# Reading a minibinder interface on endoribonuclease YbeY

The target is YbeY from Eubacteriales, a member of a family of bacterial RNA-processing enzymes. The sequence shown may be one domain of the protein.

Target: MLEIYNADKESEKLIKKVYKAALKYFSQKDIFEVEIEIVDKDEIQSINKEARGVDAVTDVLSFPNLEIRKNLPVKKSDFPLDVDPDSGKLLLGETVMCMDKILEQSEEFGTTPEREAGYLFLHSLLHLFGYDHMEDDEKAEMREKEEEILKTIGLSR

Starting minibinder, 92 residues: SEVEEEREERRRFRRLGVYDSAESRVDRAVDIILYGLERKGLRETERLFRAYPRLFARYFGIEDDDEAAEELVDYLFRQAREYAERRGIRIR

The two are predicted to dock like this:
Amino acid sequence: MLEIYNADKESEKLIKKVYKAALKYFSQKDIFEVEIEIVDKDEIQSINKEARGVDAVTDVLSFPNLEIRKNLPVKKSDFPLDVDPDSGKLLLGETVMCMDKILEQSEEFGTTPEREAGYLFLHSLLHLFGYDHMEDDEKAEMREKEEEILKTIGLSR
Amino acid sequence: SEVEEEREERRRFRRLGVYDSAESRVDRAVDIILYGLERKGLRETERLFRAYPRLFARYFGIEDDDEAAEELVDYLFRQAREYAERRGIRIR
């Protein structure tokens, strides 16, 4: 379940589309709570400084909450101590996005805003799922997964 | 206020620290180059990023060294082209 804050209709639609495509790709049931907040440049700079000690604007910050140590799909029974008693769901984490920075970057790099935002949110989401890999072979697999997912919703390269 | 309560609740979710997508800057830069290679071809993509090597250098926080900026672009193009070859991606 996505809880999306401060997004216009286009951004909300994009985020929902990417989320659903990722769950479908992994055959993953939506057993999660995920928070997505759209903020301006000043706010993400302030959050970045507070969270990382870096006083700079960035495009996306990810705050994982659930420690996933195996590939999707996963079940609630895999995390018996992490189910939120109020919602009955797993608190996956939070993504904070600065759409103004993302739009600026898409223009600078010659990509499209929709592709850039979709890629960045998907990348954040895979990190929240624990697919953050540091080796070159694993990084190549991540790019392949991300591109395959984005292709299913018309956002391929 | 409602906004303050929501912000306090969100801070509870930040148990495992924070990840900045910019910490995967090589991955993003490679994807950006691949986007250009697939859509605009090698010549046009190189013209853009080699004429303005400080775009990636600024993104990586090394914009004050022109030689390092050009070396970064070379490195990123090698990574993108190696990935494209390995995956069978056609470059125009």
């Amino acid at each position: 379940m996505l809880e999306i804050y401060n997004a216009d209709k286009e951004s909300e639609k994009l985020i929902k589309k990417v989320y659903k495509a990722a769950l479908k790709y992994f055959s993953q049931k939506d057993i999660f709570e995920v928070e997505i907040e759209i903020v301006d440049k000043d706010e993400i700079q302030s959050i970045n400084k507070e969270a990382r000690g870096v006083d700079a604007v960035t495009d996306v910050l990810s705050f994982p909450n659930l420690e996933i140590r195996k590939n999707l799909p996963v079940k609630k029974s895999d995390f018996p101590l992490d189910v939120d008693p109020d919602s009955g769901k797993l608190l996956l984490g939070e993504t904070v996005m600065c759409m103004d920075k993302i739009l600026e970057q898409s223009e600078e790099f010659g990509t499209t805003p929709e592709r850039e935002a979709g890629y960045l949110f998907l990348h954040s989401l895979l990190h929240l799922f624990g697919y953050d890999h540091m080796e070159d072979d694993e990084k190549a697999e991540m790019r392949e997964k991300e591109e395959e997912i984005l292709k299913t919703i018309g956002l391929s390269r | 206020s409602e906004v303050e309560e929501e912000r306090e609740e969100r801070r509870r979710f930040r148990r495992l620290g924070v990840y900045d997508s910019a910490e995967s800057r090589v991955d993003r830069a490679v994807d950006i180059i691949l986007y250009g290679l697939e859509r605009k071809g090698l010549r046009e993509t190189e013209r853009l990023f080699r004429a303005y090597p400080r775009l990636f250098a600024r993104y990586f926080g090394i914009e004050d060294d022109d030689e390092a900026a050009e070396e970064l672009v070379d490195y990123l193009f090698r990574q993108a082209r190696e990935y494209a070859e390995r995956r069978g991606i056609r470059i125009r």

The target's site runs from an acidic sheet around Glu35 and Glu94, past a groove lined by His123 and His127, to a surface bearing Phe109, Arg115 and Arg157. All structures and binding changes here come from computation, with none measured.

Each round makes swaps in the template, the best design so far, and is judged against it. Swapped residues always belong to the binder, and the partners they touch belong to the target.

## Round 1: R10K+Y19E+R28L+E38K

Problem: Arg10 pairs with Glu35 and Glu37, Tyr19 contacts Ser62, His123 and His127, Arg28 pairs with Glu116, and Glu38 with Arg157. What follows from swapping all four?

Solution: The modelled interaction gets much weaker, and the binder cannot be placed reliably. Losing a ring and charge pairs together may be too much, but no swap can be singled out.

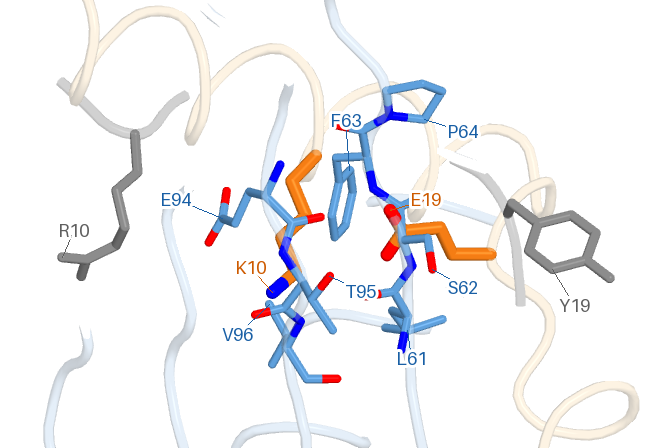
Y19E and R10K overlaid on the earlier pose near target Ser62, Phe63 and Glu94, with old side chains gray, new ones orange and target residues blue. Each close-up shows one of several predicted models, with close polar atoms joined by dashes; the text goes by what most predictions agree on, which may be fewer bonds.

## Round 2: V30A

Problem: Val30, in helix 2, rests against Arg143. What does trimming it to alanine do?

Solution: The variant is a poorer predicted binder, with an uncertain pose. Valine may help seat the helix, though no new contacts are available to confirm this.

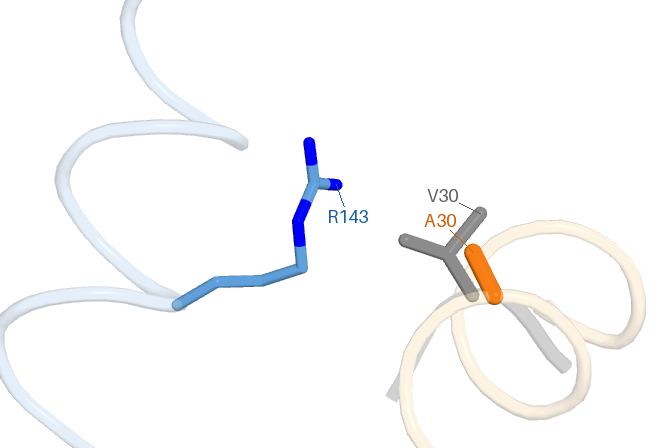
V30A beside target Arg143.

## Round 3: Y35L

Problem: Tyr35, also in helix 2, lies against Thr111, Arg115 and Arg157. How does leucine compare?

Solution: The modelled interaction gets weaker, and no dependable pose emerges. A flat ring probably suits these arginines better than a short, branched chain.

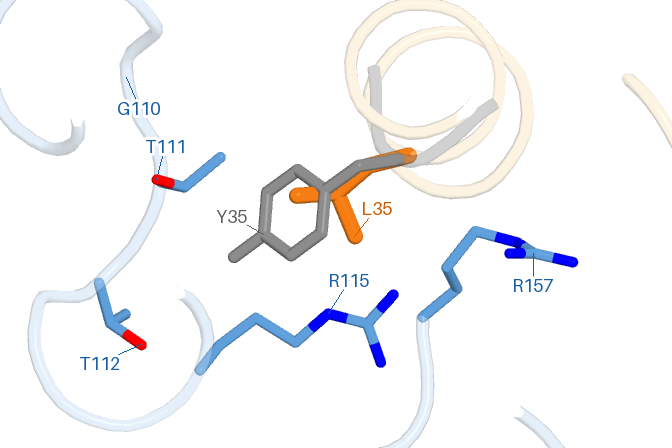
Y35L among target Thr111, Arg115 and Arg157.

## Round 4: L16G+E23D

Problem: In the binder's long loop, Leu16 covers Pro64 through Glu67, and Glu23 pairs with Arg52. What happens when both shrink?

Solution: Predicted binding is essentially unchanged, and the template stays. Gly16 only grazes Pro64, while Asp23 keeps the salt bridge. Leucine's broad contact seems to contribute less than it appears to.

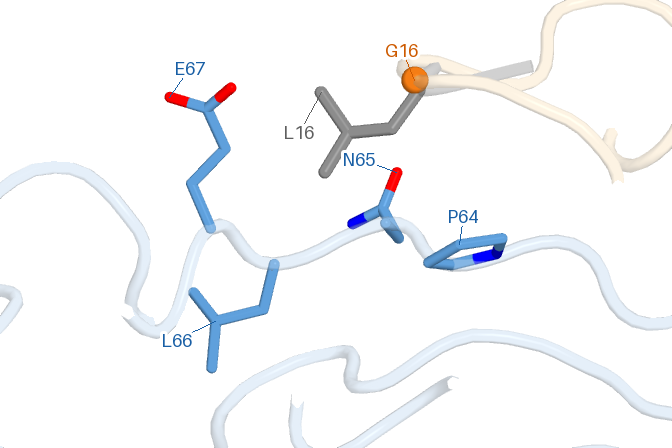
L16G along target Pro64 to Glu67.

## Round 5: R14N+D31N+R39L+L55N

Problem: Arg14 pairs with Glu94, and Asp31 with Arg115 and Arg157. Arg39 hydrogen-bonds to the backbone of Ser156 and Arg157, while Leu55 brushes Glu108 and Phe109. How do these swaps fare?

Solution: This is a far poorer predicted binder, without a trustworthy pose. Neutralizing several paired charges is a plausible cause.

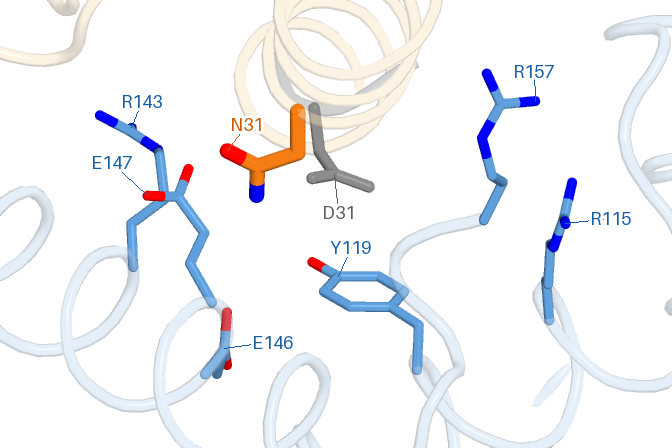
D31N near target Arg115, Tyr119 and Arg157.

## Round 6: L34M

Problem: Leu34, in helix 2, leans on Arg157. What does methionine change?

Solution: The modelled interaction holds about level, so the swap is not kept. Met34 touches the same arginine, suggesting that either nonpolar chain serves.

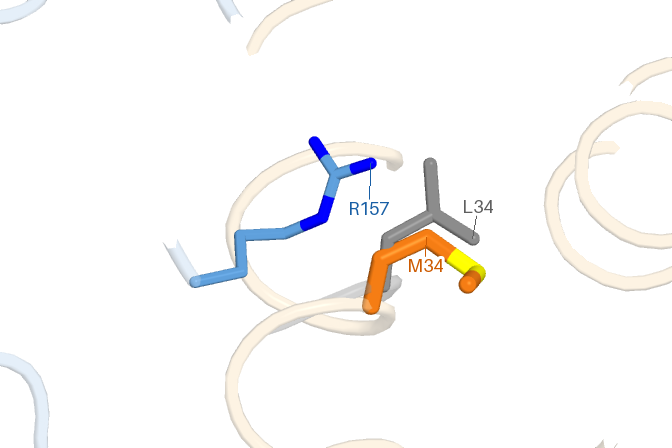
L34M beside target Arg157.

## Round 7: S24F

Problem: Ser24, at the end of the long loop, touches His123. What happens with phenylalanine there?

Solution: The modelled interaction gets much stronger, and S24F enters the template. Phe24 reaches Leu120, His123 and His127, probably filling groove space that serine leaves empty. Elsewhere, binder Tyr59 gains a hydrogen bond to target Asp59.

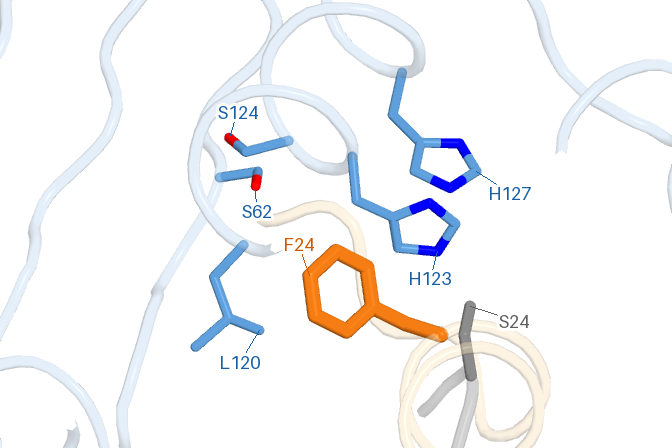
S24F among target Leu120, His123 and His127.

## Round 8: D20S+E23D

Problem: Asp20 pairs with Arg52, while Glu23 now touches His133 and pairs with Lys139. What do these loop swaps do?

Solution: A poorer predicted binder results. Ser20 holds Arg52 through a hydrogen bond instead of a salt bridge, and Asp23 finds no lasting partner. Either lost charge pair could be responsible.

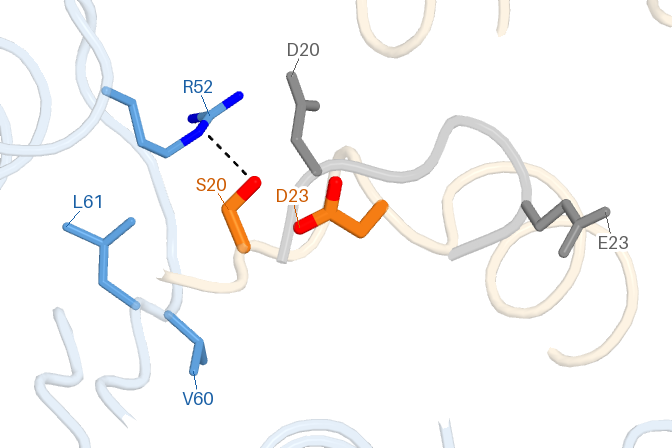
D20S and E23D near target Arg52, Val60 and Leu61, with the old binder overlaid on the new pose.

## Round 9: R12F+L55Q

Problem: Arg12, in helix 1, has no regular partner, and Leu55, in helix 4, sits against Glu108 and Phe109. How does this pair fare?

Solution: The modelled interaction gets much weaker. Phe12 also lacks a partner, while Gln55 keeps leucine's neighbours and hydrogen-bonds to Glu108's backbone. The binder's loop loses some contacts, but these changes hardly explain so large a drop.

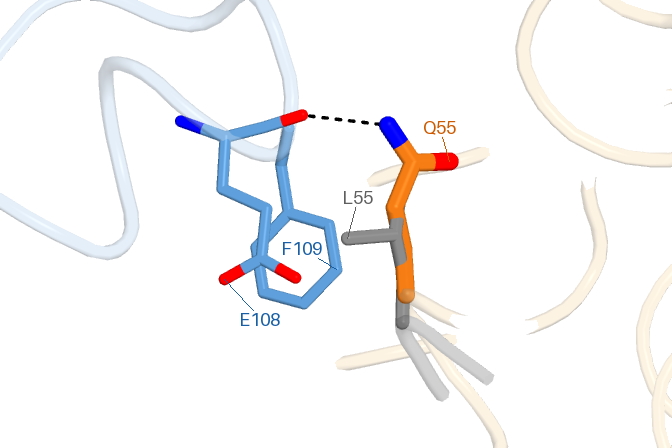
L55Q beside target Glu108 and Phe109.

## Round 10: F13V+R14K+L34M+E38R

Problem: Phe13 touches Glu35, Leu91 and Gly93, and Arg14 lies on Phe63 while pairing with Glu94. Leu34 and Glu38 meet Arg157, the latter through a salt bridge. What is the combined effect?

Solution: The design is a poorer predicted binder. Val13 loses contact, Lys14 moves to Asn65, and Met34 and Arg38 touch Arg157. Placing arginine against arginine may contribute, though that swap is not isolated.

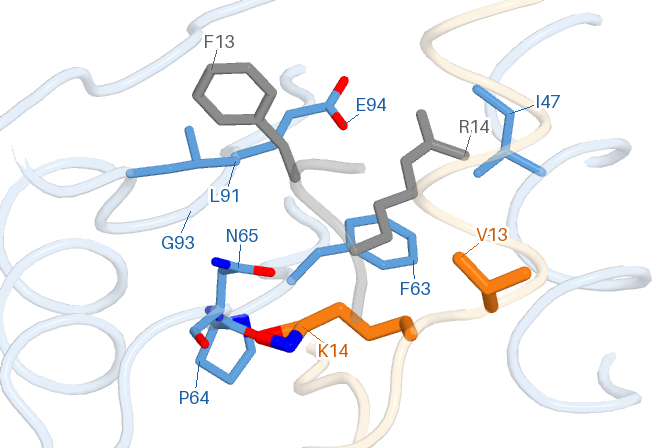
R14K and F13V near target Phe63, Asn65, Leu91 and Glu94.

## Round 11: G36N+E38A

Problem: In helix 2, Gly36 has no consistent partner, and Glu38 pairs with Arg157. What do asparagine and alanine bring?

Solution: The modelled interaction gets stronger, and both swaps join the template. Asn36 hydrogen-bonds to Phe109's backbone, while Ala38 still touches Arg157. The new bond or alanine's helix preference may help, and the lost salt bridge appears dispensable here.

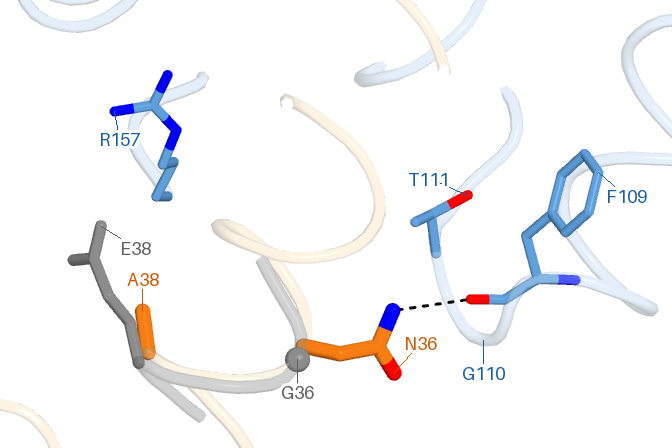
E38A and G36N near target Phe109 and Arg157.

## Round 12: F13Q+E23D+L48Y+Y59F

Problem: Phe13 now only skims Asn65, as Glu23 does His133. Leu48 brushes Glu108 and Phe109, while Tyr59 touches Gln105 and hydrogen-bonds to target Asp59. Where do these swaps lead?

Solution: They give a better predicted binder, which becomes the template. Gln13 has no stable partner, Asp23 hydrogen-bonds to His123 and His127, Tyr48 bonds to Glu108's backbone, and Phe59 settles against Phe109. Any of these may help; E23D brought no gain in its earlier combinations, so context probably matters.

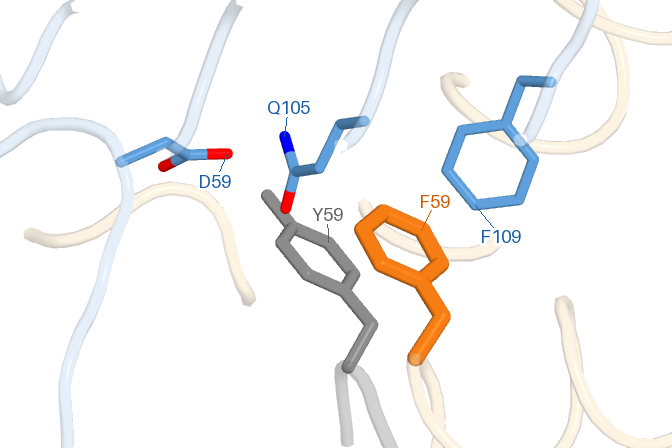
Y59F near target Asp59, Gln105 and Phe109.

## Round 13: R7Y+R11V+L16V+R39E

Problem: Arg7 and Arg11 pair with Glu37 and Glu94, Arg7 also reaching Glu35. Leu16 covers Pro64 through Glu67, and Arg39 bonds to Arg157's backbone. What is the outcome?

Solution: The modelled interaction gets weaker. Tyr7 merely grazes Asp82, Val11 and Glu39 lose contact, and Val16 keeps most of leucine's neighbours. The acidic sheet probably favors positive partners.

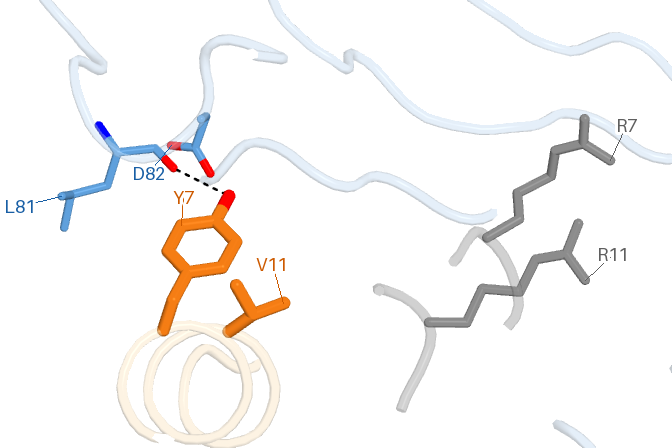
R7Y and R11V near target Leu81 and Asp82, with the old binder overlaid on the new pose.

## Round 14: S21I

Problem: Ser21, in the long loop, hydrogen-bonds to target Asp59. How does isoleucine do?

Solution: It makes a poorer predicted binder. Ile21 reaches Val60, Leu120 and His123, but cannot replace the hydroxyl's bond, and binder Asp23 loses its bond to His123. Added bulk may crowd the groove.

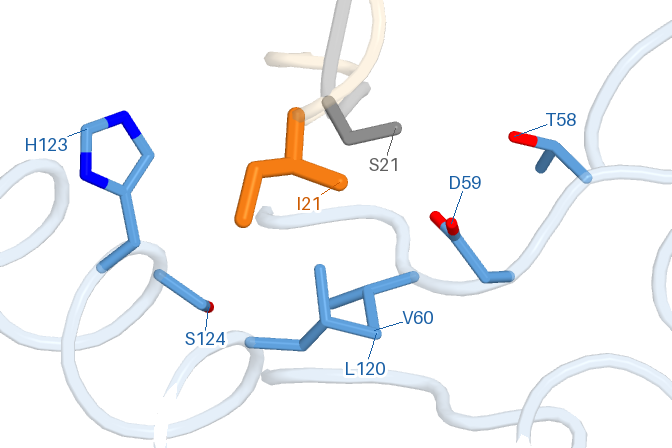
S21I among target Asp59, Val60, Leu120 and His123.

## Round 15: R7M+R12Y+V18L+R87Q

Problem: Arg7 pairs with the sheet's glutamates, Arg12 with Glu50 and Arg87 with Glu144. Val18 nestles among Ala51, Arg52 and Phe63. What follows these swaps?

Solution: The modelled interaction gets weaker, and the binder shifts. Met7, Tyr12 and Leu18 have no persistent contacts, while Gln87 touches Glu144 without a salt bridge. Lost charges or a poor leucine fit could explain it.

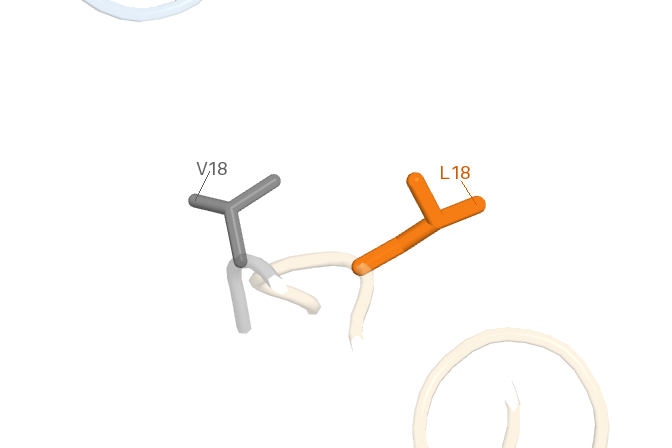
V18L with the old binder overlaid on the new pose and no target residue near enough to draw.

## Round 16: Y19R+R28N+L34W+L55I

Problem: Tyr19 bonds to Ser62's backbone and to Asp132, and touches Pro64 and His127. Arg28 pairs with target Asp59 and Glu116, Leu34 meets Arg157, and Leu55 meets Glu108. How does the variant compare?

Solution: It is a far poorer predicted binder. Arg19 disengages and Asn28 merely touches Tyr119, while Trp34 and Ile55 keep their predecessors' partners. Tyr19 and Arg28 were also replaced in round 1, which points to them without separating their roles.

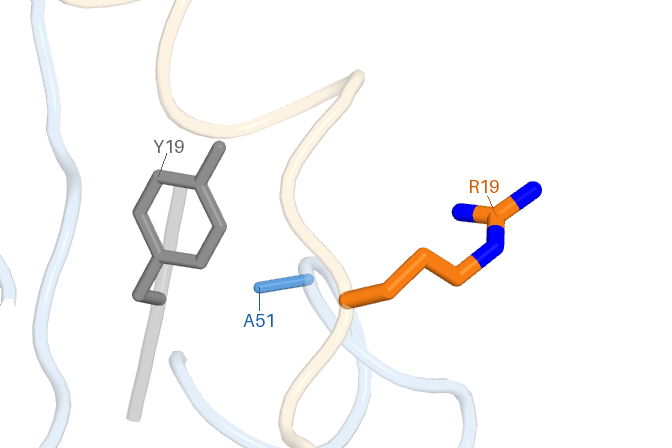
Y19R near target Ala51, with the old binder overlaid on the new pose.

## Round 17: D31I+Y35F

Problem: Asp31 pairs with Arg115 and Arg157 and touches Tyr119, while Tyr35 lies against Thr111 and Arg115. What do more nonpolar side chains do?

Solution: The modelled interaction gets much weaker. Phe35 preserves the ring's contacts, but Ile31 retains only Tyr119. The missing salt bridges are the likelier cause, consistent with round 5, although tyrosine's hydroxyl may also count.

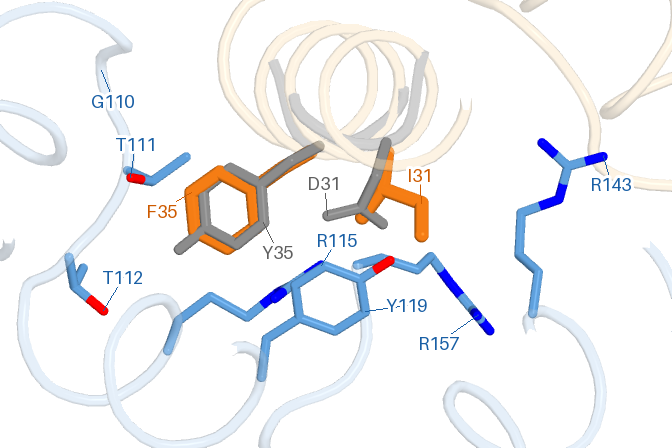
Y35F and D31I near target Thr111, Arg115, Tyr119 and Arg157.

## Round 18: D20S+R39K+Y48R+R87H

Problem: Asp20 pairs with Arg52 and Arg87 with Glu144. Arg39 and Tyr48 bond to the backbones of Arg157 and Glu108, respectively. What do these swaps yield?

Solution: They yield a poorer predicted binder. Ser20 and His87 keep their partners without salt bridges, Lys39 only touches Arg157, and Arg48 bonds to the backbone of Glu107 and Glu108. Binder Asp23 also loses its histidine bonds. As in round 8, removing Asp20's charge may contribute.

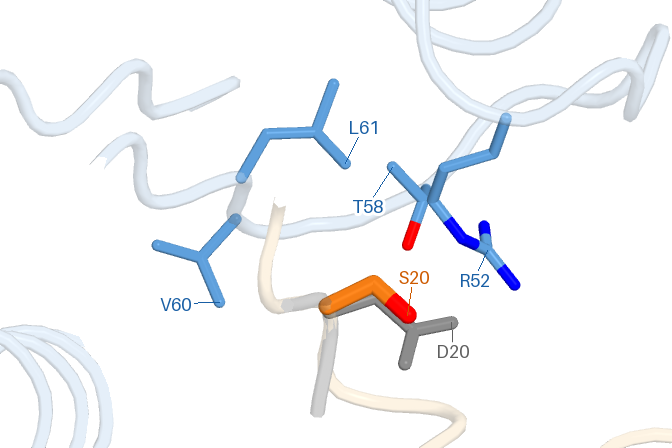
D20S near target Arg52, Thr58, Val60 and Leu61.

## What the predictions favor

The best design comes from round 12 and carries F13Q+E23D+S24F+G36N+E38A+L48Y+Y59F. It is a far better predicted binder than the start, with a confidently modelled interface.

Final design: SEVEEEREERRRQRRLGVYDSADFRVDRAVDIILYNLARKGLRETERYFRAYPRLFARFFGIEDDDEAAEELVDYLFRQAREYAERRGIRIR

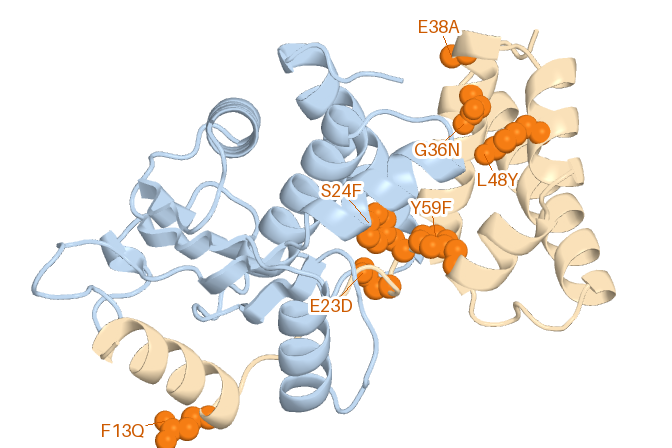
The final complex, with the target pale blue, the binder pale orange and side chains changed from the start as orange spheres.

Single swaps give the clearest guidance. The predictions favor phenylalanine at binder position 24 in the histidine-lined groove, a small hydrogen-bonding residue at 21, valine over alanine at 30, and tyrosine over leucine at 35.

Combined swaps suggest keeping binder Tyr19 by the groove and matching charges. Binder Arg7 and Arg11 face the target's acidic sheet, and binder Arg28 faces target Asp59 and Glu116. Binder Asp20 meets target Arg52, and binder Asp31 meets target Arg115 and Arg157. Around target Glu108 and Phe109, the favored design offers aromatic rings and hydrogen bonds to the backbone.

Binder positions 16 and 34 look more tolerant, and 38 needs no acid. The predictions discourage stripping several charge pairs at once, replacing Tyr19 with a charged residue, or trading the polar contacts at 21 and 31 for nonpolar bulk.